# Variants of an antibody Fv designed against thioredoxin

Target (thioredoxin): MTTIEVIGTGCAKCHQLEKNVLETVKELGLTAEVVKVSDIAEIMKRGVIFTPALMVDGELKVSGRVPSVKELSGMLTKGK

Starting Fv: VH: QVQLQESGPGLVKPSETLSLTCTVSGFSVSDANWHWVRQAPGKGLEWLGVIFKGGTRIYNTPFTSRLTISVDTSKNQFSLKLSSVTAADTAVYYCAREVNNYLDHWGQGTLVTVSS VL: EIVLTQSPDFQSVTPKEKVTITCRASQSVLSELHWYQQKPDQSPKLLIKHATTLVSGIPSRFSGSGSGTDFTLTINSLEAEDAATYYCQQHVGLSLTFGQGTKLEIK

In silico complex, binder last:
């Protein structure tokens, strides 16, 4: 089962990433667990410098930008 | 005539796992998104989490480490497990169906008391 | 998470009066704001979906308005059976949130 971490501190781009991830999960019918990571210490432990970020099964996919729903669909289906 | 019915123990000891089941009738559990919501006595509604069609789960942040939501398609049920409970977890627990970001069908609710 | 703040928390009202309840979101939810009624000892019931759409079977005295961050639930000519707690709800971000509730009592 895929673990998707949405990493961010609550900025406007962070909220947009959450929205796009939610929409993508609903469109794809994925089998995953989606977790929001917003605690500063936990963000730093993951080596993330620029938020928002997206991590899939421990692999950083995006940092400092918000992928579209279409781009996210590709990222999440390629990772299986 | 979709119907949802919560079931499970009404009393749970502190530090143990709260376990509830929602039995769905009149609709396939595979065809919607399913939520757990609770309400402490005299308080407002608190969302716990969702399991989507296809099995993706999203949990409310305070519950991420303690909460598991799962589906049993053979019994047409979905379930809640909340580990390490305290008195603060005493509440009425509701299951609910979602199709389009709103909760159109709710169970009756079941009171779970966390007490020694 | 998106915080929904309702006003008022409590209101004592007379039958046949017009009642207005507001819900304000900490950031835009577009039109994805839904309203529920919870009568004493009952589960919540969906009243209005997508800010303005009355659910089938709900009396026409209920209506909803607003978009973005500011939303209103209106009950025209209140009836005694409308005594309940009302909640707004959104699920635009990862976390679904409810407003804190507005309790209506009949004088």
């Amino acid at each position: 089962m895929t673990t998707i971490e949405v990493i961010g501190t609550g900025c406007a781009k962070c909220h947009q990433l959450e929205k796009n991830v939610l929409e993508t999960v609903k469109e794809l019918g994925l089998t995953a667990e989606v977790v929001k990571v917003s605690d500063i210490a936990e963000i730093m432990k993951r080596g993330v410098i620029f938020t928002p970020a997206l991590m899939v099964d421990g692999e950083l996919k995006v940092s400092g930008r918000v992928p579209s729903v279409k781009e996210l669909s590709g990222m999440l289906t390629k990772g299986k | 005539q979709v119907q949802l019915q919560e079931s499970g123990p009404g009393l749970v000891k502190p530090s143990e796992t709260l376990s509830l089941t929602c039995t769905v009738s009149g609709f396939s559990v595979s065809d919607a998104n399913w939520h757990w919501v609770r309400q402490a006595p005299g308080k407002g509604l608190e969302w716990l989490g969702v399991i989507f069609k296809g099995g993706t789960r999203i949990y409310n942040t305070p519950f991420t480490s303690r909460l598991t939501i799962s589906v049993d398609t053979s019994k047409n049920q979905f379930s809640l497990k909340l580990s390490s409970v305290t008195a603060a977890d005493t509440a009425v627990y509701y299951c609910a169906r979602e199709v389009n970001n709103y909760l159109d069908h709710w169970g009756q609710g079941t009171l779970v008391t966390v007490s020694s | 998470e998106i915080v929904l703040t309702q006003s008022p928390d409590f209101q004592s009202v007379t039958p046949k009066e017009k009642v207005t309840i507001t819900c304000r979101a900490s950031q835009s939810v577009l039109s994805e704001l839904h309203w529920y009624q919870q009568k004493p000892d009952q589960s919540p019931k969906l009243l209005i979906k997508h800010a303005t759409t009355l659910v089938s079977g709900i009396p026409s005295r209920f209506s909803g308005s607003g978009s973005g961050t500011d939303f209103t639930l209106t009950i025209n000519s209140l009836e005694a059976e409308d005594a309940a707690t009302y909640y707004c709800q959104q699920h635009v971000g990862l976390s679904l949130t409810f407003g804190q509730g507005t309790k209506l009592e009949i004088k």

The site comprises a target helix bearing His15, Glu18, Lys19, Leu22, Val25 and Lys26, the following loop, the Thr31–Lys36 strand and nearby Val6. CDR-H2 pairs with the strand, CDR-H3 meets Lys26, and CDR-L3 spans helix and sheet.

Binder residues are marked HC (heavy chain) or LC (light chain), and unmarked residues belong to the target. Numbering is sequential along each chain. None of these binders has been made or assayed, so all structures and outcomes are predictions. Each variant is compared with its parent, the best design so far.

## HC p.Arg57Tyr + HC p.Asn101Gln

With these changes, binding is predicted to be far poorer. In the parent, HC Arg57 pairs its backbone with Ala32 and Val34, and HC Asn101 hydrogen-bonds to Lys26. The variant cannot be placed reliably, leaving the cause unresolved.

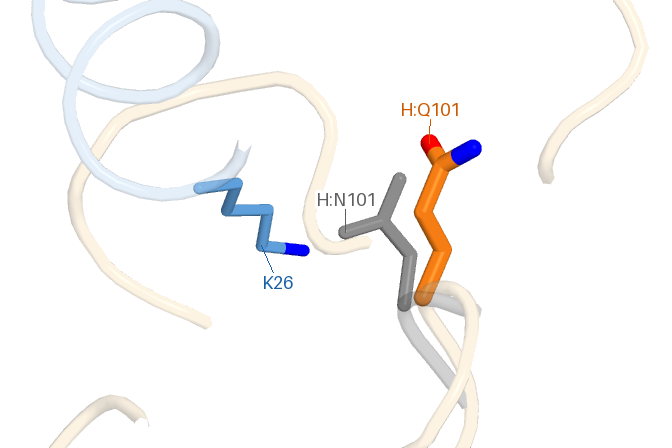
HC p.Asn101Gln beside Lys26, overlaid on the parent's pose, with the old side chain gray, the new one orange and the target blue. Only one of the repeated predictions is pictured each time, with dashes for its possible hydrogen bonds; the text follows the consensus of the predictions, so the two can differ.

## HC p.Gly55Thr + HC p.Arg57Asn + HC p.Glu98Trp

This variant is modelled as a much weaker binder than the parent. Its position on the target is uncertain. Tryptophan cannot keep the salt bridge from HC Glu98 to Lys26, and threonine may crowd Leu30–Ala32, which HC Gly55 skims. Neither effect is separable from the change at strand-pairing HC Arg57.

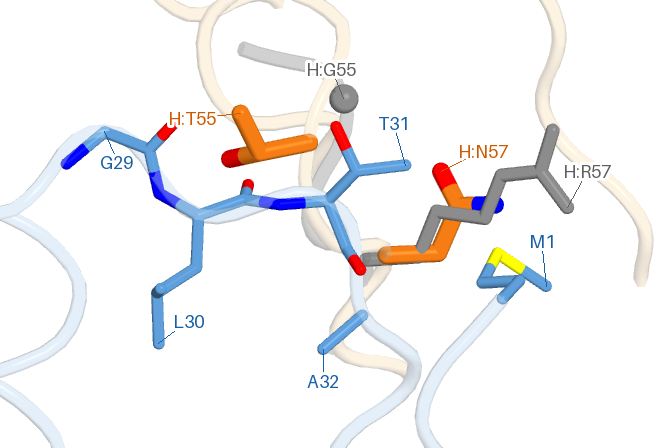
HC p.Arg57Asn and HC p.Gly55Thr on the parent's pose, with Met1 and Gly29–Ala32.

## LC p.His91Trp + LC p.Val92Ser

Predicted affinity shows a large improvement over the parent. LC His91 rests against Leu22, whereas the larger tryptophan also reaches Lys26. LC Ser92 exchanges valine's contact with Lys19 for a hydrogen bond to His15, against which LC Ile2 replaces LC Gln27. Broader nonpolar coverage of the helix and the new bond may both contribute. The variant becomes the parent.

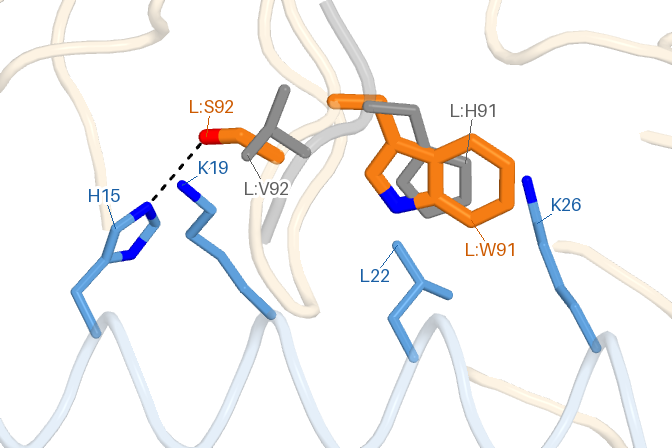
LC p.Val92Ser and LC p.His91Trp with His15, Lys19, Leu22 and Lys26.

## HC p.Thr56Leu

Put simply, this change is expected to make the Fv bind less tightly. Leucine keeps the backbone pairing with Leu30 and adds nonpolar contact with Leu30 and Val34, but loses threonine's side-chain hydrogen bonds to the Leu30 and Ala32 backbone. The hydroxyl appears to be worth more here than added bulk.

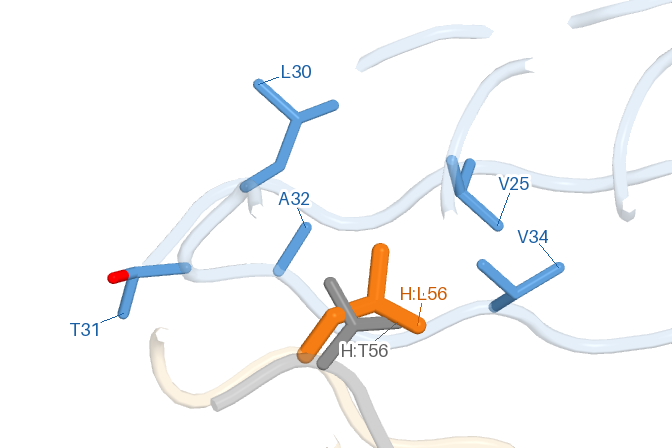
HC p.Thr56Leu with Val25, Leu30, Thr31, Ala32 and Val34.

## HC p.Arg57Lys + HC p.Tyr59Glu + LC p.Leu94Thr

The prediction for this combination is sharply reduced binding. In the parent, LC Leu94 nestles among Val6, Glu18, Val34 and Lys36, HC Tyr59 grazes Glu33, and HC Arg57 pairs with the strand. No dependable complex emerges, so lost hydrophobic contact and repulsion from Glu33 are only possibilities.

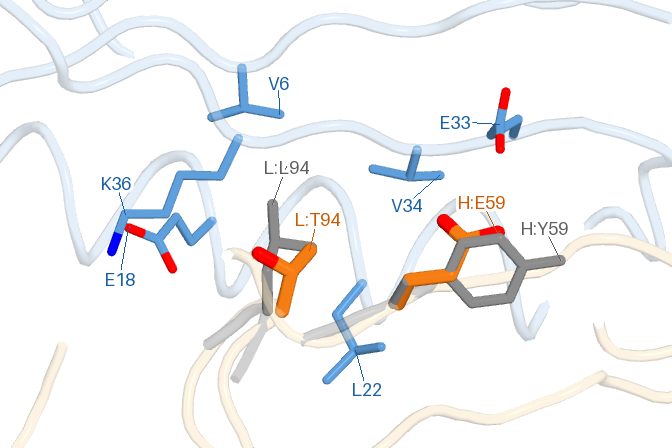
LC p.Leu94Thr and HC p.Tyr59Glu on the parent's pose, with Val6, Glu18, Glu33, Val34 and Lys36.

## LC p.Ser28Asp

If this change is made, binding is expected to be comparable. Neither side chain at this CDR-L1 position engages the target steadily, which may be why the added charge matters little. The change is not retained.

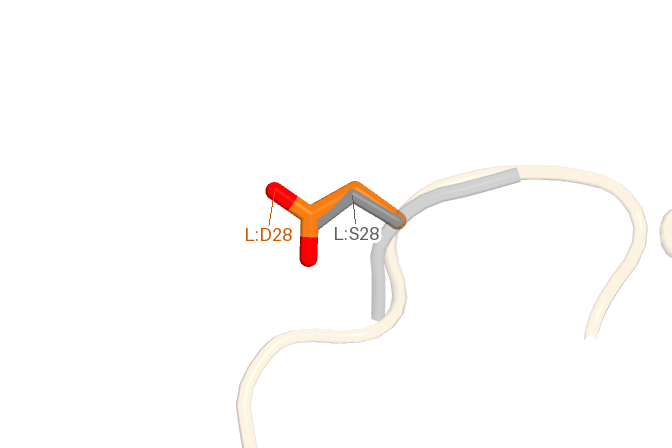
LC p.Ser28Asp, with no target residue near enough to draw.

## HC p.Arg57Leu + LC p.Trp91Ser

This variant is computed to be a far weaker binder than the parent. HC Leu57 preserves the backbone bonds to Ala32 and Val34 and adds contact with Met1. LC Ser91 loses tryptophan's hold on Leu22 and Lys26, which makes it the likelier cause, although it is not examined alone.

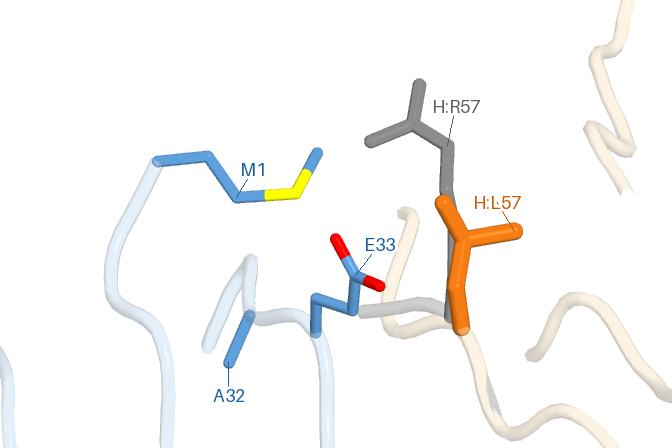
HC p.Arg57Leu with Met1, Ala32 and Glu33.

## LC p.Leu30Val

Predicted affinity shows little departure from the parent. LC Leu30 only brushes Lys19, so little seems to be lost when the shorter valine makes no lasting contact. The parent is kept.

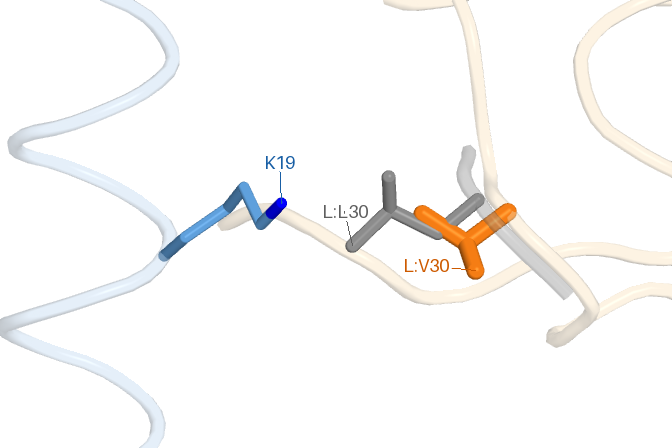
LC p.Leu30Val with Lys19.

## HC p.Asn101Ile + LC p.Leu30Glu

In short, the Fv is expected to bind about as tightly as before. HC Ile101 gives up asparagine's hydrogen bond and scarcely meets Lys26, while LC Glu30 turns a marginal contact with Lys19 into a salt bridge. The effects may cancel, or both may be small. Neither change is carried forward.

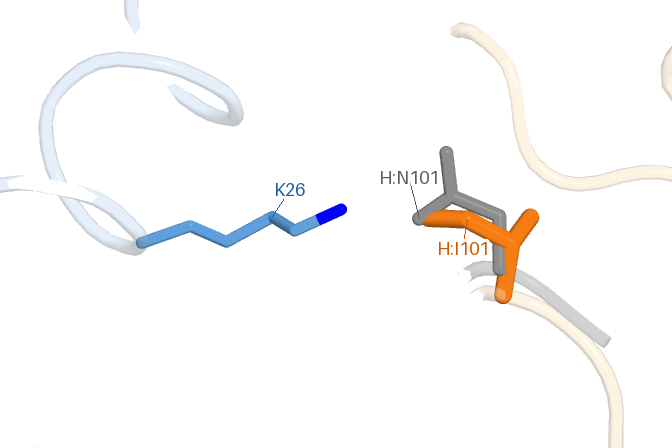
HC p.Asn101Ile with Lys26.

## HC p.Ile58Trp + LC p.Ser92Asp + LC p.Gly93Lys

Here the prediction is greatly reduced binding. HC Trp58 reaches Leu22 as well as Val34, and LC Asp92 trades the His15 hydrogen bond for a salt bridge to Lys19. LC Lys93, replacing a glycine that skirts the helix, pairs with Glu23 but lies near the like-charged Lys26. The Fv shifts, and HC Arg57 loses its backbone bonds to Ala32 and Val34. The new salt bridges apparently cannot offset the lost strand pairing.

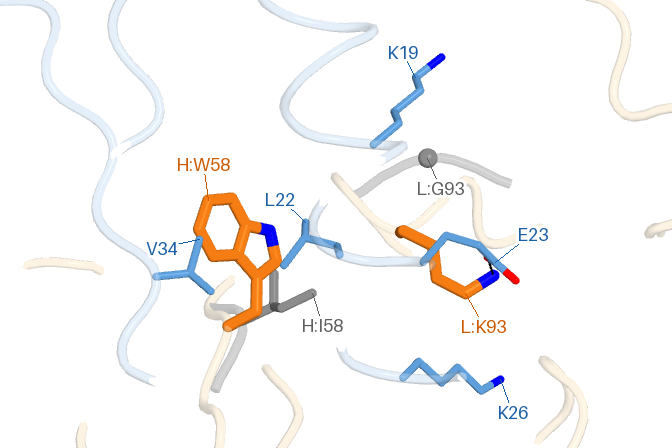
LC p.Gly93Lys and HC p.Ile58Trp with Lys19, Leu22, Glu23, Lys26 and Val34, the parent overlaid on the new pose.

## HC p.Arg57Ile + LC p.Leu94His

With both changes made, binding is predicted to be much poorer. The binding mode is uncertain. Polar histidine may suit the Val6 and Val34 surface less than LC Leu94 does, but an effect of isoleucine on strand pairing cannot be excluded.

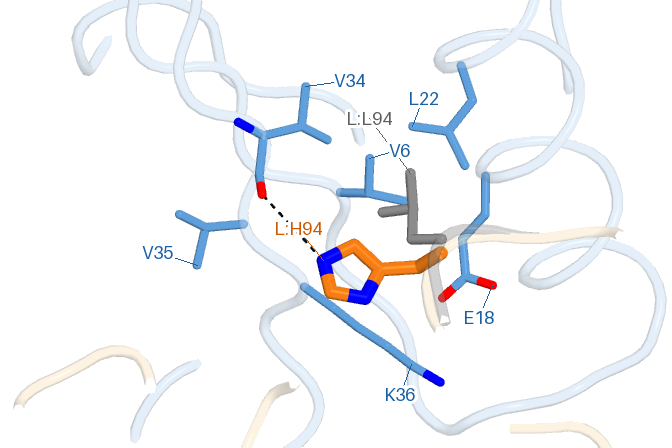
LC p.Leu94His with Val6, Glu18, Leu22 and Val34–Lys36.

## HC p.Gly54Thr + HC p.Thr56His + LC p.Leu94Asn

This variant is modelled as a far weaker binder than the parent. It lacks the HC Thr56 hydroxyl and the hydrophobic LC Leu94 side chain, and may constrain the backbone where HC Gly54 bonds to Thr31. Without a trustworthy structure, these explanations remain tentative.

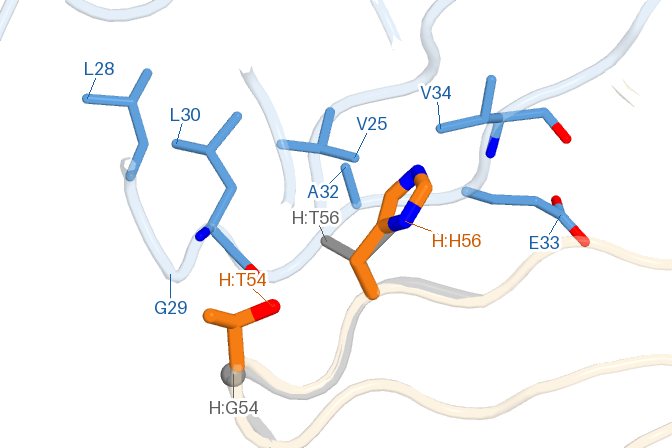
HC p.Thr56His and HC p.Gly54Thr on the parent's pose, with Val25, Leu28–Leu30 and Ala32–Val34.

## LC p.Gly93His + LC p.Ser95Lys

Computed affinity shows a steep decline from the parent. LC Gly93 lies lightly against His15, Glu18, Lys19 and Leu22, and LC Ser95 just reaches Glu18. Larger residues may not fit so near the helix, though the variant's placement is too doubtful to tell.

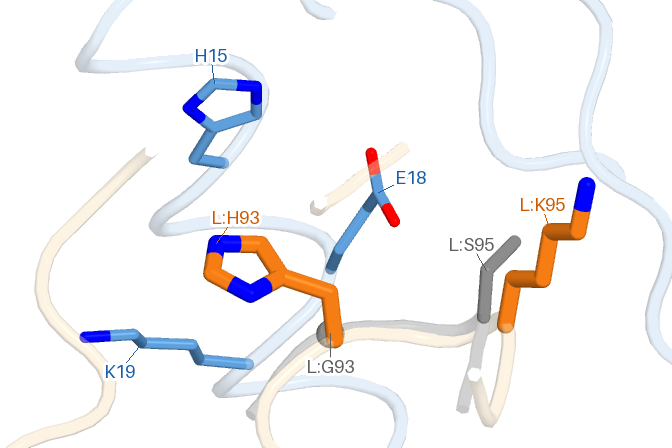
LC p.Gly93His and LC p.Ser95Lys with His15, Glu18 and Lys19.

## HC p.Ile58Phe + LC p.Leu94Val

Put simply, this pair is expected to make the Fv bind much less tightly. HC Ile58 and LC Leu94 both lean on Val34 in the parent. Their replacements remain hydrophobic, suggesting that shape also matters, but no reliable geometry is available to confirm this.

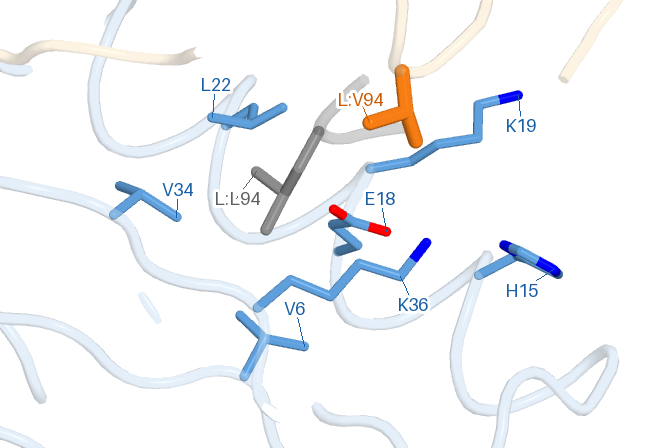
LC p.Leu94Val with Val6, Glu18, Leu22, Val34 and Lys36.

## HC p.Asn101Tyr

The prediction for this change is enhanced binding. Asparagine's hydrogen bond to Lys26 gives way to a ring lying against Leu22 and Lys26, and the HC Val99 backbone gains a hydrogen bond to that lysine. Tyrosine plausibly covers nonpolar surface that the earlier isoleucine does not. This variant becomes the parent.

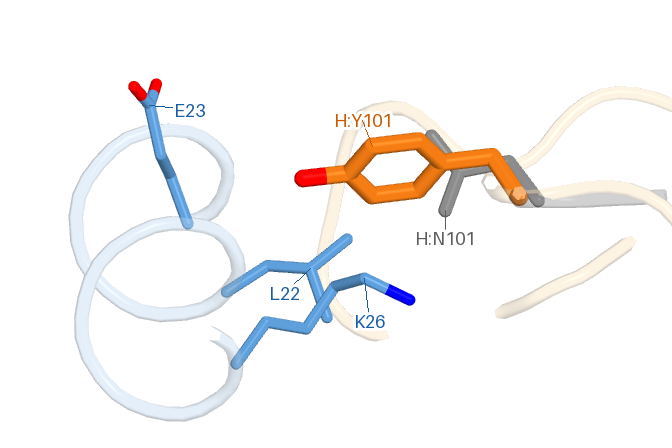
HC p.Asn101Tyr with Leu22, Glu23 and Lys26.

## HC p.Lys53Pro + HC p.Arg57Leu + HC p.Asn100Ser

If these changes are made, binding is predicted to be better. HC Pro53 and HC Ser100 drop faint contacts with Gly29 and Lys26, respectively, while HC Leu57 maintains the strand pairing. HC Phe52 loses contact with Leu22, and HC Thr56 with Val25. The contacts do not explain the gain, and the changes are carried forward together.

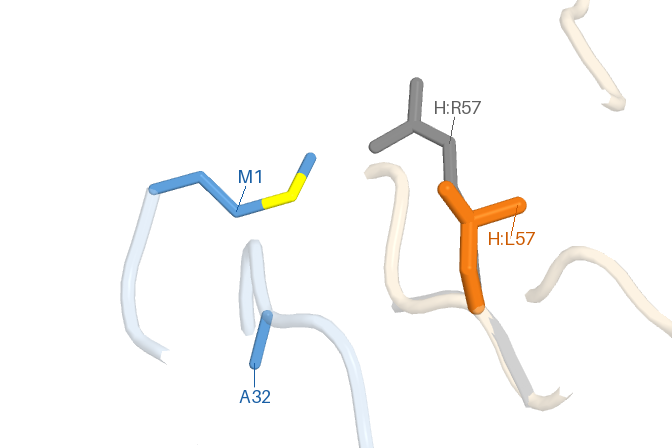
HC p.Arg57Leu with Met1 and Ala32.

## Final design and interface preferences

The best design combines LC p.His91Trp + LC p.Val92Ser + HC p.Lys53Pro + HC p.Arg57Leu + HC p.Asn100Ser + HC p.Asn101Tyr. It is predicted to bind far better than the starting Fv, through a confidently modelled interface.

Final Fv: VH: QVQLQESGPGLVKPSETLSLTCTVSGFSVSDANWHWVRQAPGKGLEWLGVIFPGGTLIYNTPFTSRLTISVDTSKNQFSLKLSSVTAADTAVYYCAREVSYYLDHWGQGTLVTVSS VL: EIVLTQSPDFQSVTPKEKVTITCRASQSVLSELHWYQQKPDQSPKLLIKHATTLVSGIPSRFSGSGSGTDFTLTINSLEAEDAATYYCQQWSGLSLTFGQGTKLEIK

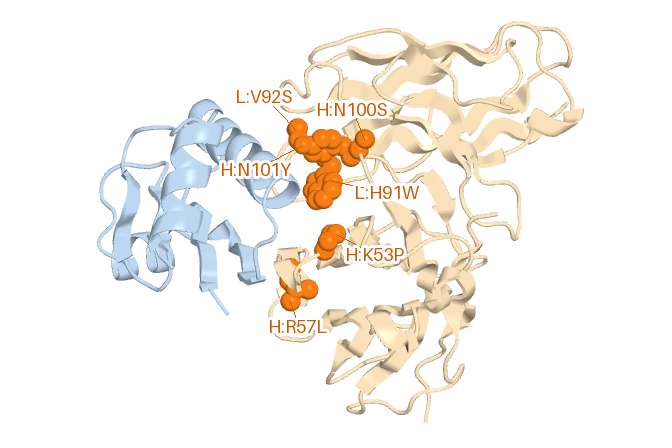
The final complex, with thioredoxin pale blue, the Fv pale orange and side chains that differ from the start as orange spheres.

On the helix, the predictions favor aromatic coverage of Leu22 and Lys26, supplied by LC Trp91 and HC Tyr101 alongside HC Phe52. Polar partners complete this face: HC Glu98 and the HC Val99 backbone for Lys26, and LC Ser92 for His15.

Along the loop and strand, they favor the small hydroxyl-bearing HC Thr56 and intact backbone pairing at HC position 57, which arginine and leucine both provide. They also favor keeping aliphatic LC Leu94 and HC Ile58 against Val34 and glycine at LC position 93, although these are only ever changed in combination.

The changes to avoid, on these predictions, are shrinking LC Trp91, removing the HC Thr56 hydroxyl, reshaping LC Leu94, and adding bulk or salt bridges at the expense of strand pairing. The peripheral LC positions 28 and 30 appear to offer little.